# Substitutions in a minibinder against an ArsR family regulator

The target is an ArsR family transcriptional regulator, or possibly one domain of it. Its site is mostly helical, with hydrophobic side chains lying among arginines and other charged residues.

Target sequence: MGTEAVADLDLALRALADGNRRSILRSIRSDPQPVGAIAEQLGLSQQTTSHHLGVLRKAGLVTGTREGTRHLFAVDTDGLAAVRSYLDGFWPGKLADLKTAIESNEARDHG

The binder has 67 residues and meets the site with two helices joined by a loop.

Starting sequence: SDSDEDAEAAAAILTAIGRALTTLLGIVELLLEIFTARGDPDTDPLARMAAELRDIIDRIDAIIAAQ

Predicted structure:
Amino acid sequence: MGTEAVADLDLALRALADGNRRSILRSIRSDPQPVGAIAEQLGLSQQTTSHHLGVLRKAGLVTGTREGTRHLFAVDTDGLAAVRSYLDGFWPGKLADLKTAIESNEARDHG
Amino acid sequence: SDSDEDAEAAAAILTAIGRALTTLLGIVELLLEIFTARGDPDTDPLARMAAELRDIIDRIDAIIAAQ
Repeated sequence: MGTEAVADLDLALRALADGNRRSILRSIRSDPQPVGAIAEQLGLSQQTTSHHLGVLRKAGLVTGTREGTRHLFAVDTDGLAAVRSYLDGFWPGKLADLKTAIESNEARDHG
Repeated sequence: SDSDEDAEAAAAILTAIGRALTTLLGIVELLLEIFTARGDPDTDPLARMAAELRDIIDRIDAIIAAQ
């Protein structure tokens, strides 16, 4: 489980680092939407939006569904839950360590 | 002097950390928005994480601005 889970999570975090991809996920947070509607809401071309959706799909963060002749994109809650679970496990200790490092630099500058 | 070199190095490190934390905050806020919109009742850890990140980023920005 470890190697595949780590690789999938790294891909998901890299996909989420882009602000446009975060805006896409936000736009479909409640309901699936076709690429044209997503592009219109974000002021992006359909080509750019389709590319980002491909990256998100490969990262396990969106899924495609069909309604008649249209392809709709929805958030993949299992993939997002995996990212959330990693972040929940990340915080104990790491934030305190970072604050301590920042405070140490500040004290030297003002000392 | 050691003080000048330390100050320059600290500012560069803090700037890099601030950028990374801002991206992380964007991810945490997105997760909070998505899970809240979908009715997840247990979003308190994400909200606390966002608040902590925002606090640290604000402190970094203040230190840099005081340069």

All structures and outcomes here are computed rather than measured, with each effect taken from a comparison of predicted interface scores. Every mutant is built on and compared with the best design so far, called the template.

## G26->F + L30->I + F35->H

Problem: How do these helix 1 substitutions compare with the start?

Solution: The mutant scores far below it and is dropped. Binder F26 settles against target R22, which position 30 lets go. Binder F35 covers target L80, A81 and R84, whereas the more polar histidine only grazes R84, and binder D40 loses its salt bridge to that arginine. Disruption around R84 is a plausible cause.

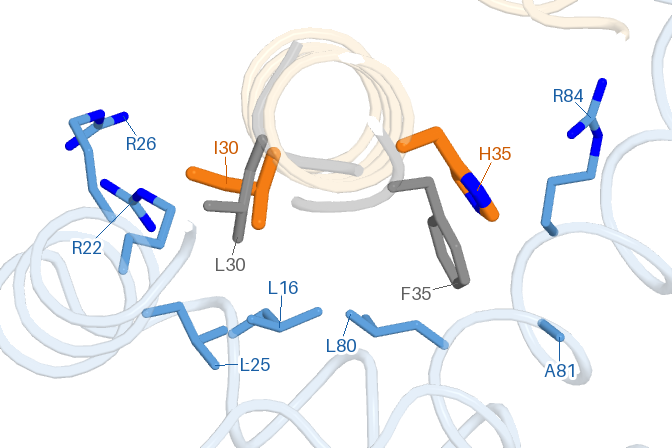
L30->I and F35->H, with old side chains gray, new ones orange, and target residues including R22, L80 and R84 blue. Here and below, any dashes link polar atoms that lie close in one sampled model; the text counts only contacts that most of the models share.

## D6->E + E33->Q + I60->L

Problem: What follows from these conservative substitutions across both helices?

Solution: The score is about level, so the template stays. Binder position 6 has no lasting contact either way. Q33 replaces a salt bridge to target R26 with a hydrogen bond, while binder positions 60 and 63 lose target I102 and E106. Those contacts appear dispensable here, though new packing on target W91 and V75 may compensate.

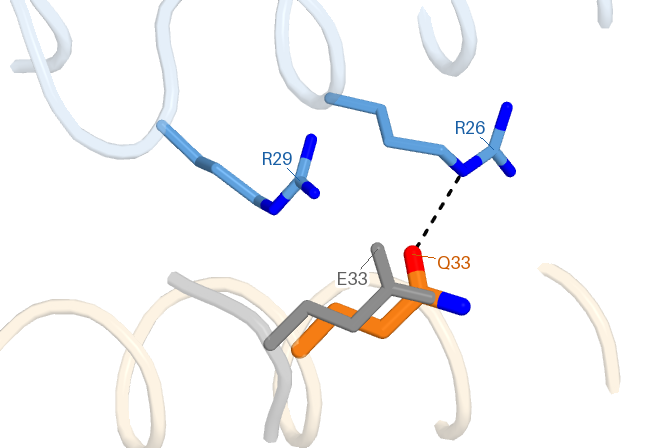
E33->Q beside target R26 and R29.

## I27->G + L30->I + R38->I

Problem: How does helix 1 fare with a glycine and two new isoleucines?

Solution: This mutant scores below the template and is set aside. Glycine removes the side chain resting on target L16, and binder I38 only brushes target R29 and T77 where arginine lies against V75 and T77. Binder I30 keeps leucine's partners, so positions 27 and 38 are the likelier causes.

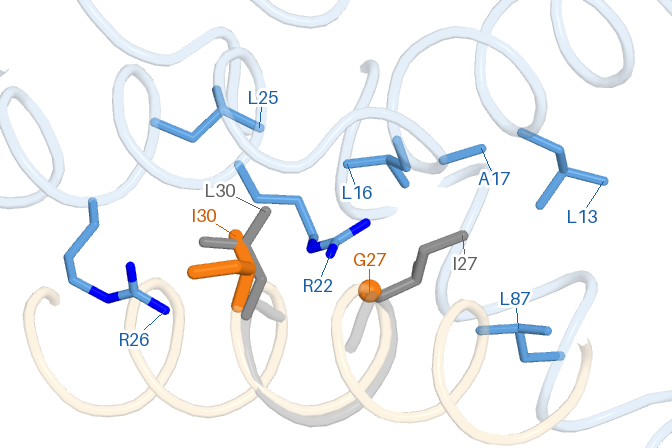
L30->I and I27->G near target L16, R22, L25 and R26.

## E33->V + F35->Y

Problem: What happens when helix 1 loses an acid and gains a ring hydroxyl?

Solution: The mutant roughly ties with the template, which remains. Binder V33 gives up the salt bridge to target R26, again suggesting that it is optional. Binder Y35 leaves target L80 and A81 but stays against R84, so a large ring on that arginine may be enough.

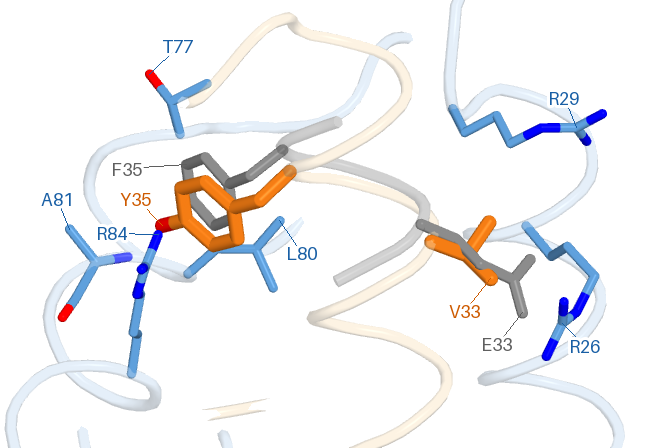
F35->Y and E33->V with target R26, R29, L80 and R84.

## I27->Y + V28->E + I63->Y

Problem: What comes of exchanging branched hydrophobic residues for tyrosines and a glutamate?

Solution: The score falls far below the template's, and nothing is kept. Binder Y27 retains target L16 and adds R22, while Y63 shifts from target E106 to D109. Binder E28 puts a carboxylate against hydrophobic target L87 and near acidic D88. That mismatch could be costly, as could lost packing on target A17 and T77.

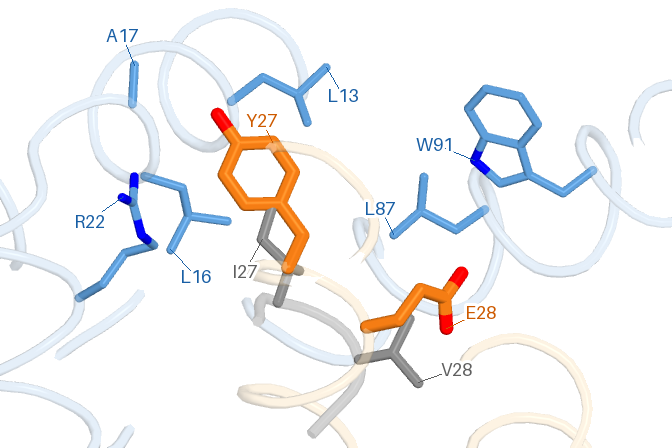
I27->Y and V28->E among target L16, R22, L87 and W91.

## L30->T + P45->G + E52->Q

Problem: How does a threonine in helix 1 do alongside glycine and glutamine in helix 2?

Solution: The mutant scores above the template and replaces it. Binder T30 stays against target R22 and hydrogen-bonds to R26, while binder I34 picks up target L25 and R29. Binder Q52 keeps target L95 and adds a hydrogen bond to the P92 backbone, which an amide can donate and a carboxylate cannot. G45, like the proline, hardly reaches target D88. The new hydrogen bonds may explain the gain, but no substitution is isolated.

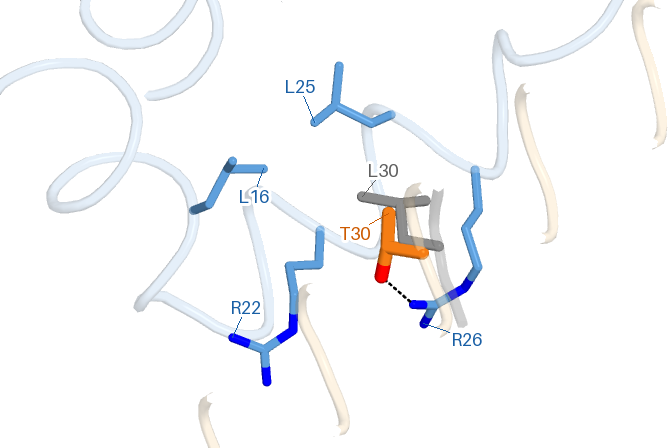
L30->T beside target L16, R22, L25 and R26.

## L24->E + I34->Y + R38->W

Problem: What do an acid and two large aromatics do in helix 1?

Solution: They score far below the template and are discarded. In the template, binder L24 rests on target W91, I34 sits among target L25, R29, V75 and L80, and R38 hydrogen-bonds to the target R29 backbone. The mutant cannot be placed reliably on the target, so crowding or a misplaced charge is only a guess.

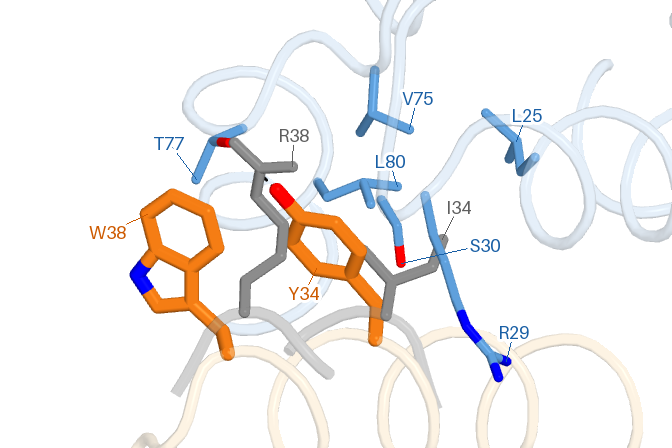
I34->Y and R38->W with target L25, R29, V75 and L80.

## R38->L + I56->V + I60->Y

Problem: What is the effect of removing a helix 1 charge while resizing two helix 2 residues?

Solution: The result scores below the template, which stands. Binder L38 keeps target T77 but loses V75 and the bond to the R29 backbone, for which leucine's side chain has no donor. Binder V56 moves from target L95 and K99 to L98, and Y60 loses target I102. The lost hydrogen bond may contribute.

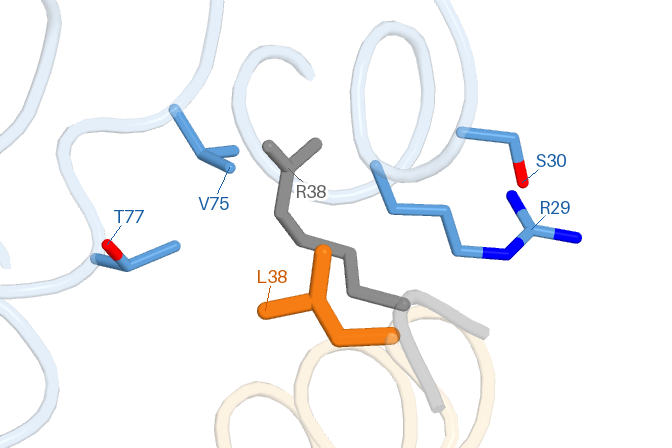
R38->L near target R29, S30, V75 and T77.

## R38->H + M49->I + R59->L

Problem: How does the binder respond to replacing two arginines and a methionine?

Solution: It scores about the same, and the template is unchanged. Binder H38 preserves arginine's contacts, including the bond to the target R29 backbone, suggesting that a suitably sized donor matters more than charge. Binder I49 keeps target L87 and trades W91 for P92. L59 exchanges a salt bridge with target E103 for packing on I102.

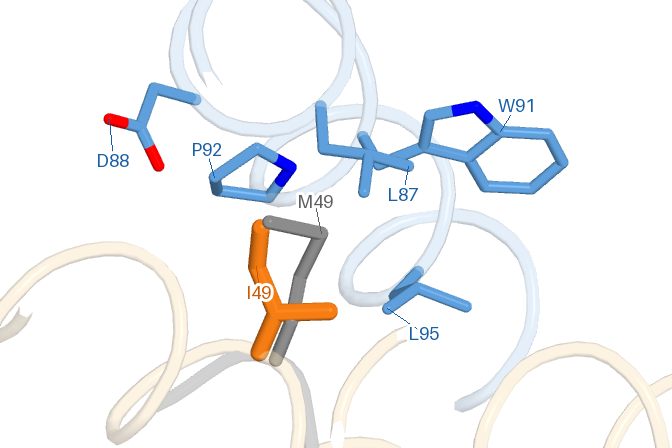
M49->I among target L87, W91, P92 and L95.

## T30->V + I34->Y + F35->E

Problem: Where does this cluster of helix 1 substitutions land?

Solution: It scores far below the template and is not kept. Binder V30 lacks the hydroxyl that bonds to target R26. Y34 gains a hydrogen bond to target T77 but leaves L25, and binder R38 loses target R29 and V75. Binder E35 forms a salt bridge with target R84 at the expense of the ring's packing. The new polar contacts apparently cannot repay these losses.

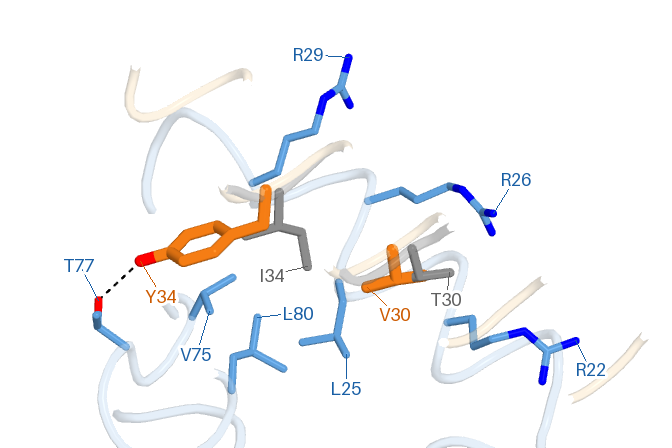
I34->Y and T30->V with target L25, R26, R29 and T77.

## T30->S + D42->P + I63->V

Problem: What happens with a proline in the loop and a smaller residue in each helix?

Solution: The mutant scores far below the template and is dropped. Binder S30 still hydrogen-bonds to target R26, and V63 loosens from target E106. Binder D42 holds target R84 through packing, a salt bridge and a backbone hydrogen bond, while proline, with neither charge nor backbone NH, scarcely meets it. The loop substitution is the leading suspect.

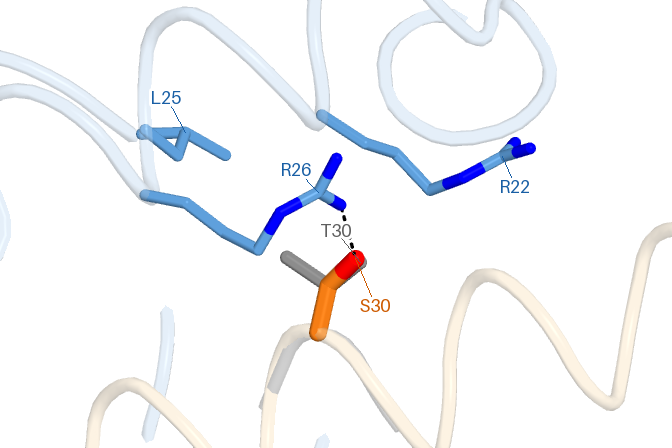
T30->S beside target R22, L25 and R26.

## A10->K + L24->K

Problem: What do two lysines do in helix 1?

Solution: The pair scores above the template and is carried forward. Binder K10 forms salt bridges with target E106 and D109, where alanine has no stable contact. Binder K24 lies on target W91 as leucine does, presumably through its long hydrocarbon stem, and binder V28 joins it there. Charge pairing is a likely contributor, though neither lysine is tested alone.

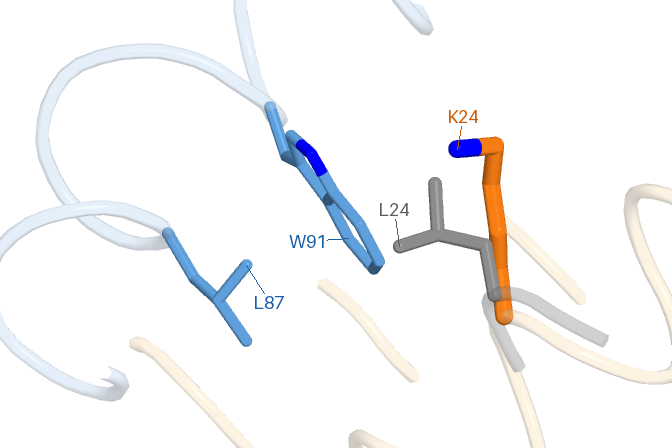
L24->K next to target L87 and W91.

## A12->R + L53->I

Problem: How does another positive charge in helix 1 fare with a leucine isomer in helix 2?

Solution: The score hardly moves, and the template stays. Binder position 12 makes no lasting contact in either form, and I53 meets target L95 just as leucine does. Added charge seems to offer little without a partner.

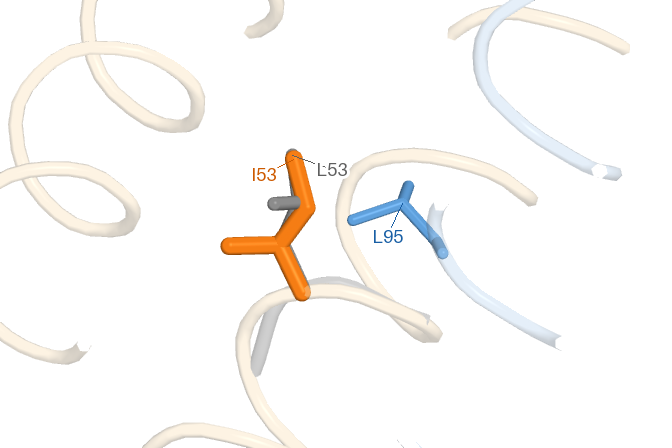
L53->I beside target L95.

## I17->V + E29->A

Problem: What follows from shortening two helix 1 side chains?

Solution: The mutant scores on a par with the template, which is retained. Binder position 17 only skims target L98 before and after, and binder position 29 engages nothing steadily, so there is apparently little to lose.

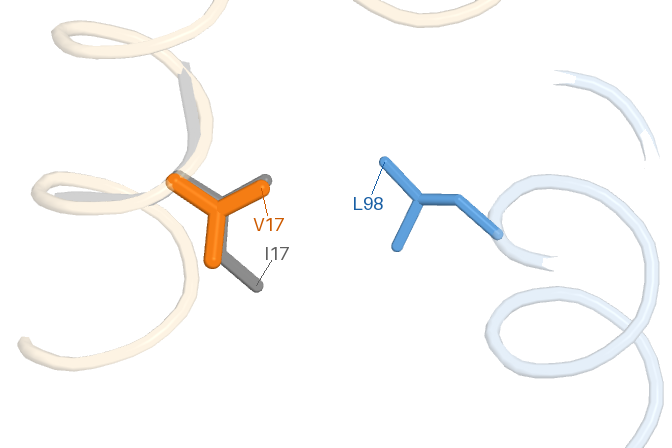
I17->V near target L98.

## M49->F + Q52->L + R59->Y

Problem: How does a more hydrophobic, more aromatic helix 2 compare?

Solution: It scores far below the template and is discarded. Binder F49 trades target D88 for L95, and binder V28 loses target W91. L52 cannot hydrogen-bond to the target P92 backbone, and Y59 gives up the salt bridge to target E103. Since the earlier L59 mutant tolerates losing that bridge, ring bulk or the missing amide seems more important.

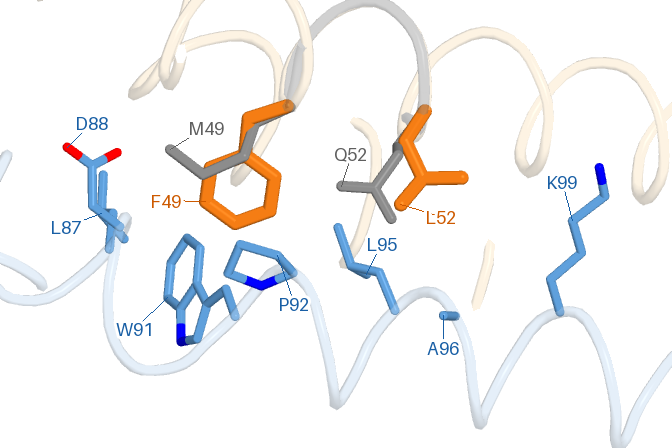
M49->F and Q52->L among target L87, W91, P92 and L95.

## D40->H + I60->F

Problem: What comes of placing rings in the loop and late in helix 2?

Solution: The score drops far below the template's, so neither is kept. Binder H40 loses the salt bridge to target R84, F60 loses target I102, and binder K10 parts from target E106. The earlier L60 mutant also loses I102 without a penalty, which points toward the loop acid or the ring's bulk.

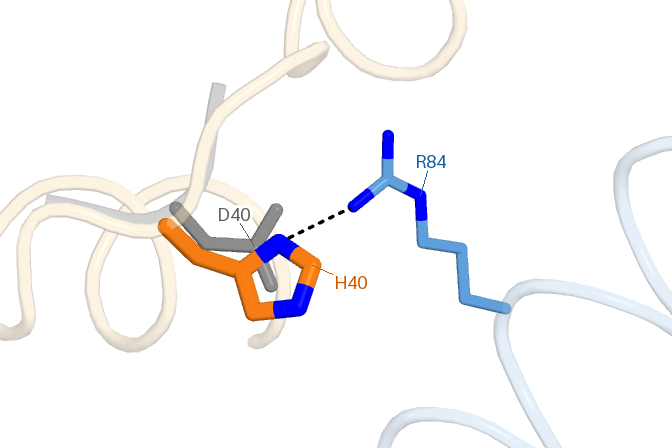
D40->H beside target R84.

## K10->R + E29->Q + I63->Y

Problem: What happens when conservative helix 1 substitutions accompany a tyrosine in helix 2?

Solution: This mutant scores below the template and is set aside. Despite its charge, binder R10 does not keep lysine's salt bridges to target E106 and D109. Binder Q29 stays unengaged, Y63 only grazes target D109, and binder Q52 loses target P92. Side-chain geometry may therefore matter at position 10, though Y63 could share the blame.

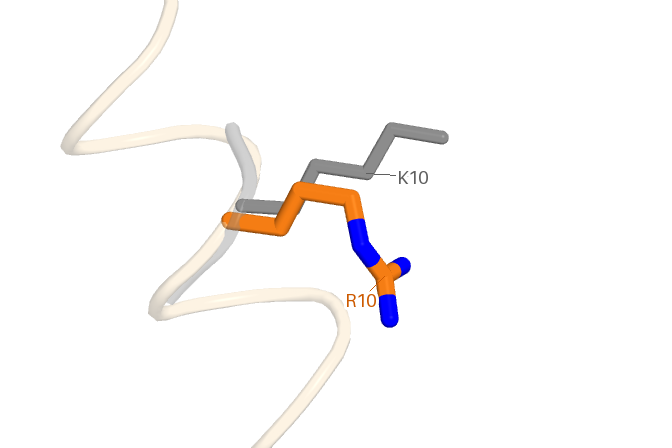
K10->R, with the old binder laid onto the new pose and no target residue close enough to draw.

## M49->A + R59->W

Problem: How does helix 2 fare with one residue shrunk and another enlarged?

Solution: The mutant scores below the template, which stands. Binder M49 spans target L87, D88, W91 and P92, whereas alanine merely brushes L95. Binder W59 spreads over target K99, I102 and E103 without a salt bridge, and binder Q52 loses its bond to target P92. The tryptophan's packing seems not to offset the gap at position 49.

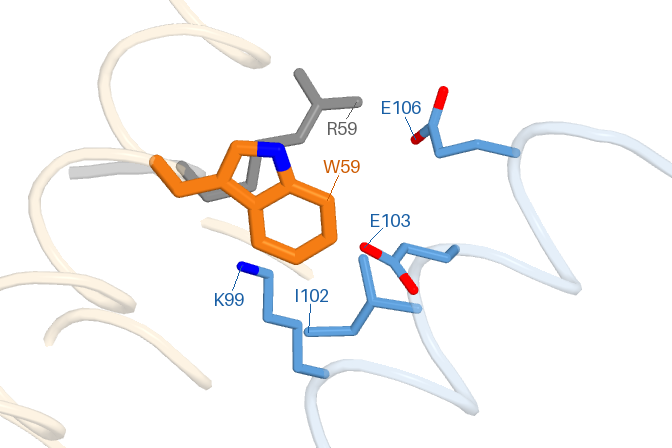
R59->W with target K99, I102, E103 and E106.

## What this target wants from a binder

The best design overall carries A10->K + L24->K + L30->T + P45->G + E52->Q. It scores above the start, and its interface is predicted with confidence.

Final sequence: SDSDEDAEAKAAILTAIGRALTTKLGIVETLLEIFTARGDPDTDGLARMAAQLRDIIDRIDAIIAAQ

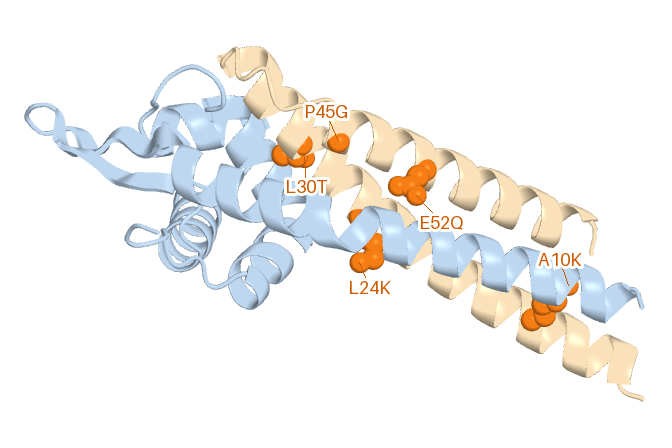
The whole final complex, with the target pale blue, the binder pale orange and side chains that differ from the start as orange spheres.

Because substitutions come in groups, preferences at single positions are inferences. In binder helix 1, the predictions favor lysine at 10 for target E106 and D109, a hydrocarbon stem at 24 for target W91, and isoleucines at 27 and 34 for target L16 and the L25, V75 and L80 patch. They also favor threonine at 30 for target R26, phenylalanine or tyrosine at 35 for target R84, and arginine or histidine at 38 for the target R29 backbone.

In the binder's loop, they favor aspartates at 40 and 42 around target R84. In helix 2, they favor methionine or isoleucine at 49 against target L87, glutamine at 52 for the target P92 backbone, and aliphatic residues at 53 and 56 against target L95.

The predictions disfavor removing the loop acids, placing glutamate at binder positions 24, 28 or 35, stripping the side chain at 27 or 49, and introducing large aromatics at 27, 34, 38, 49, 59, 60 or 63. Binder positions 6, 12, 17, 29 and 33 appear more forgiving.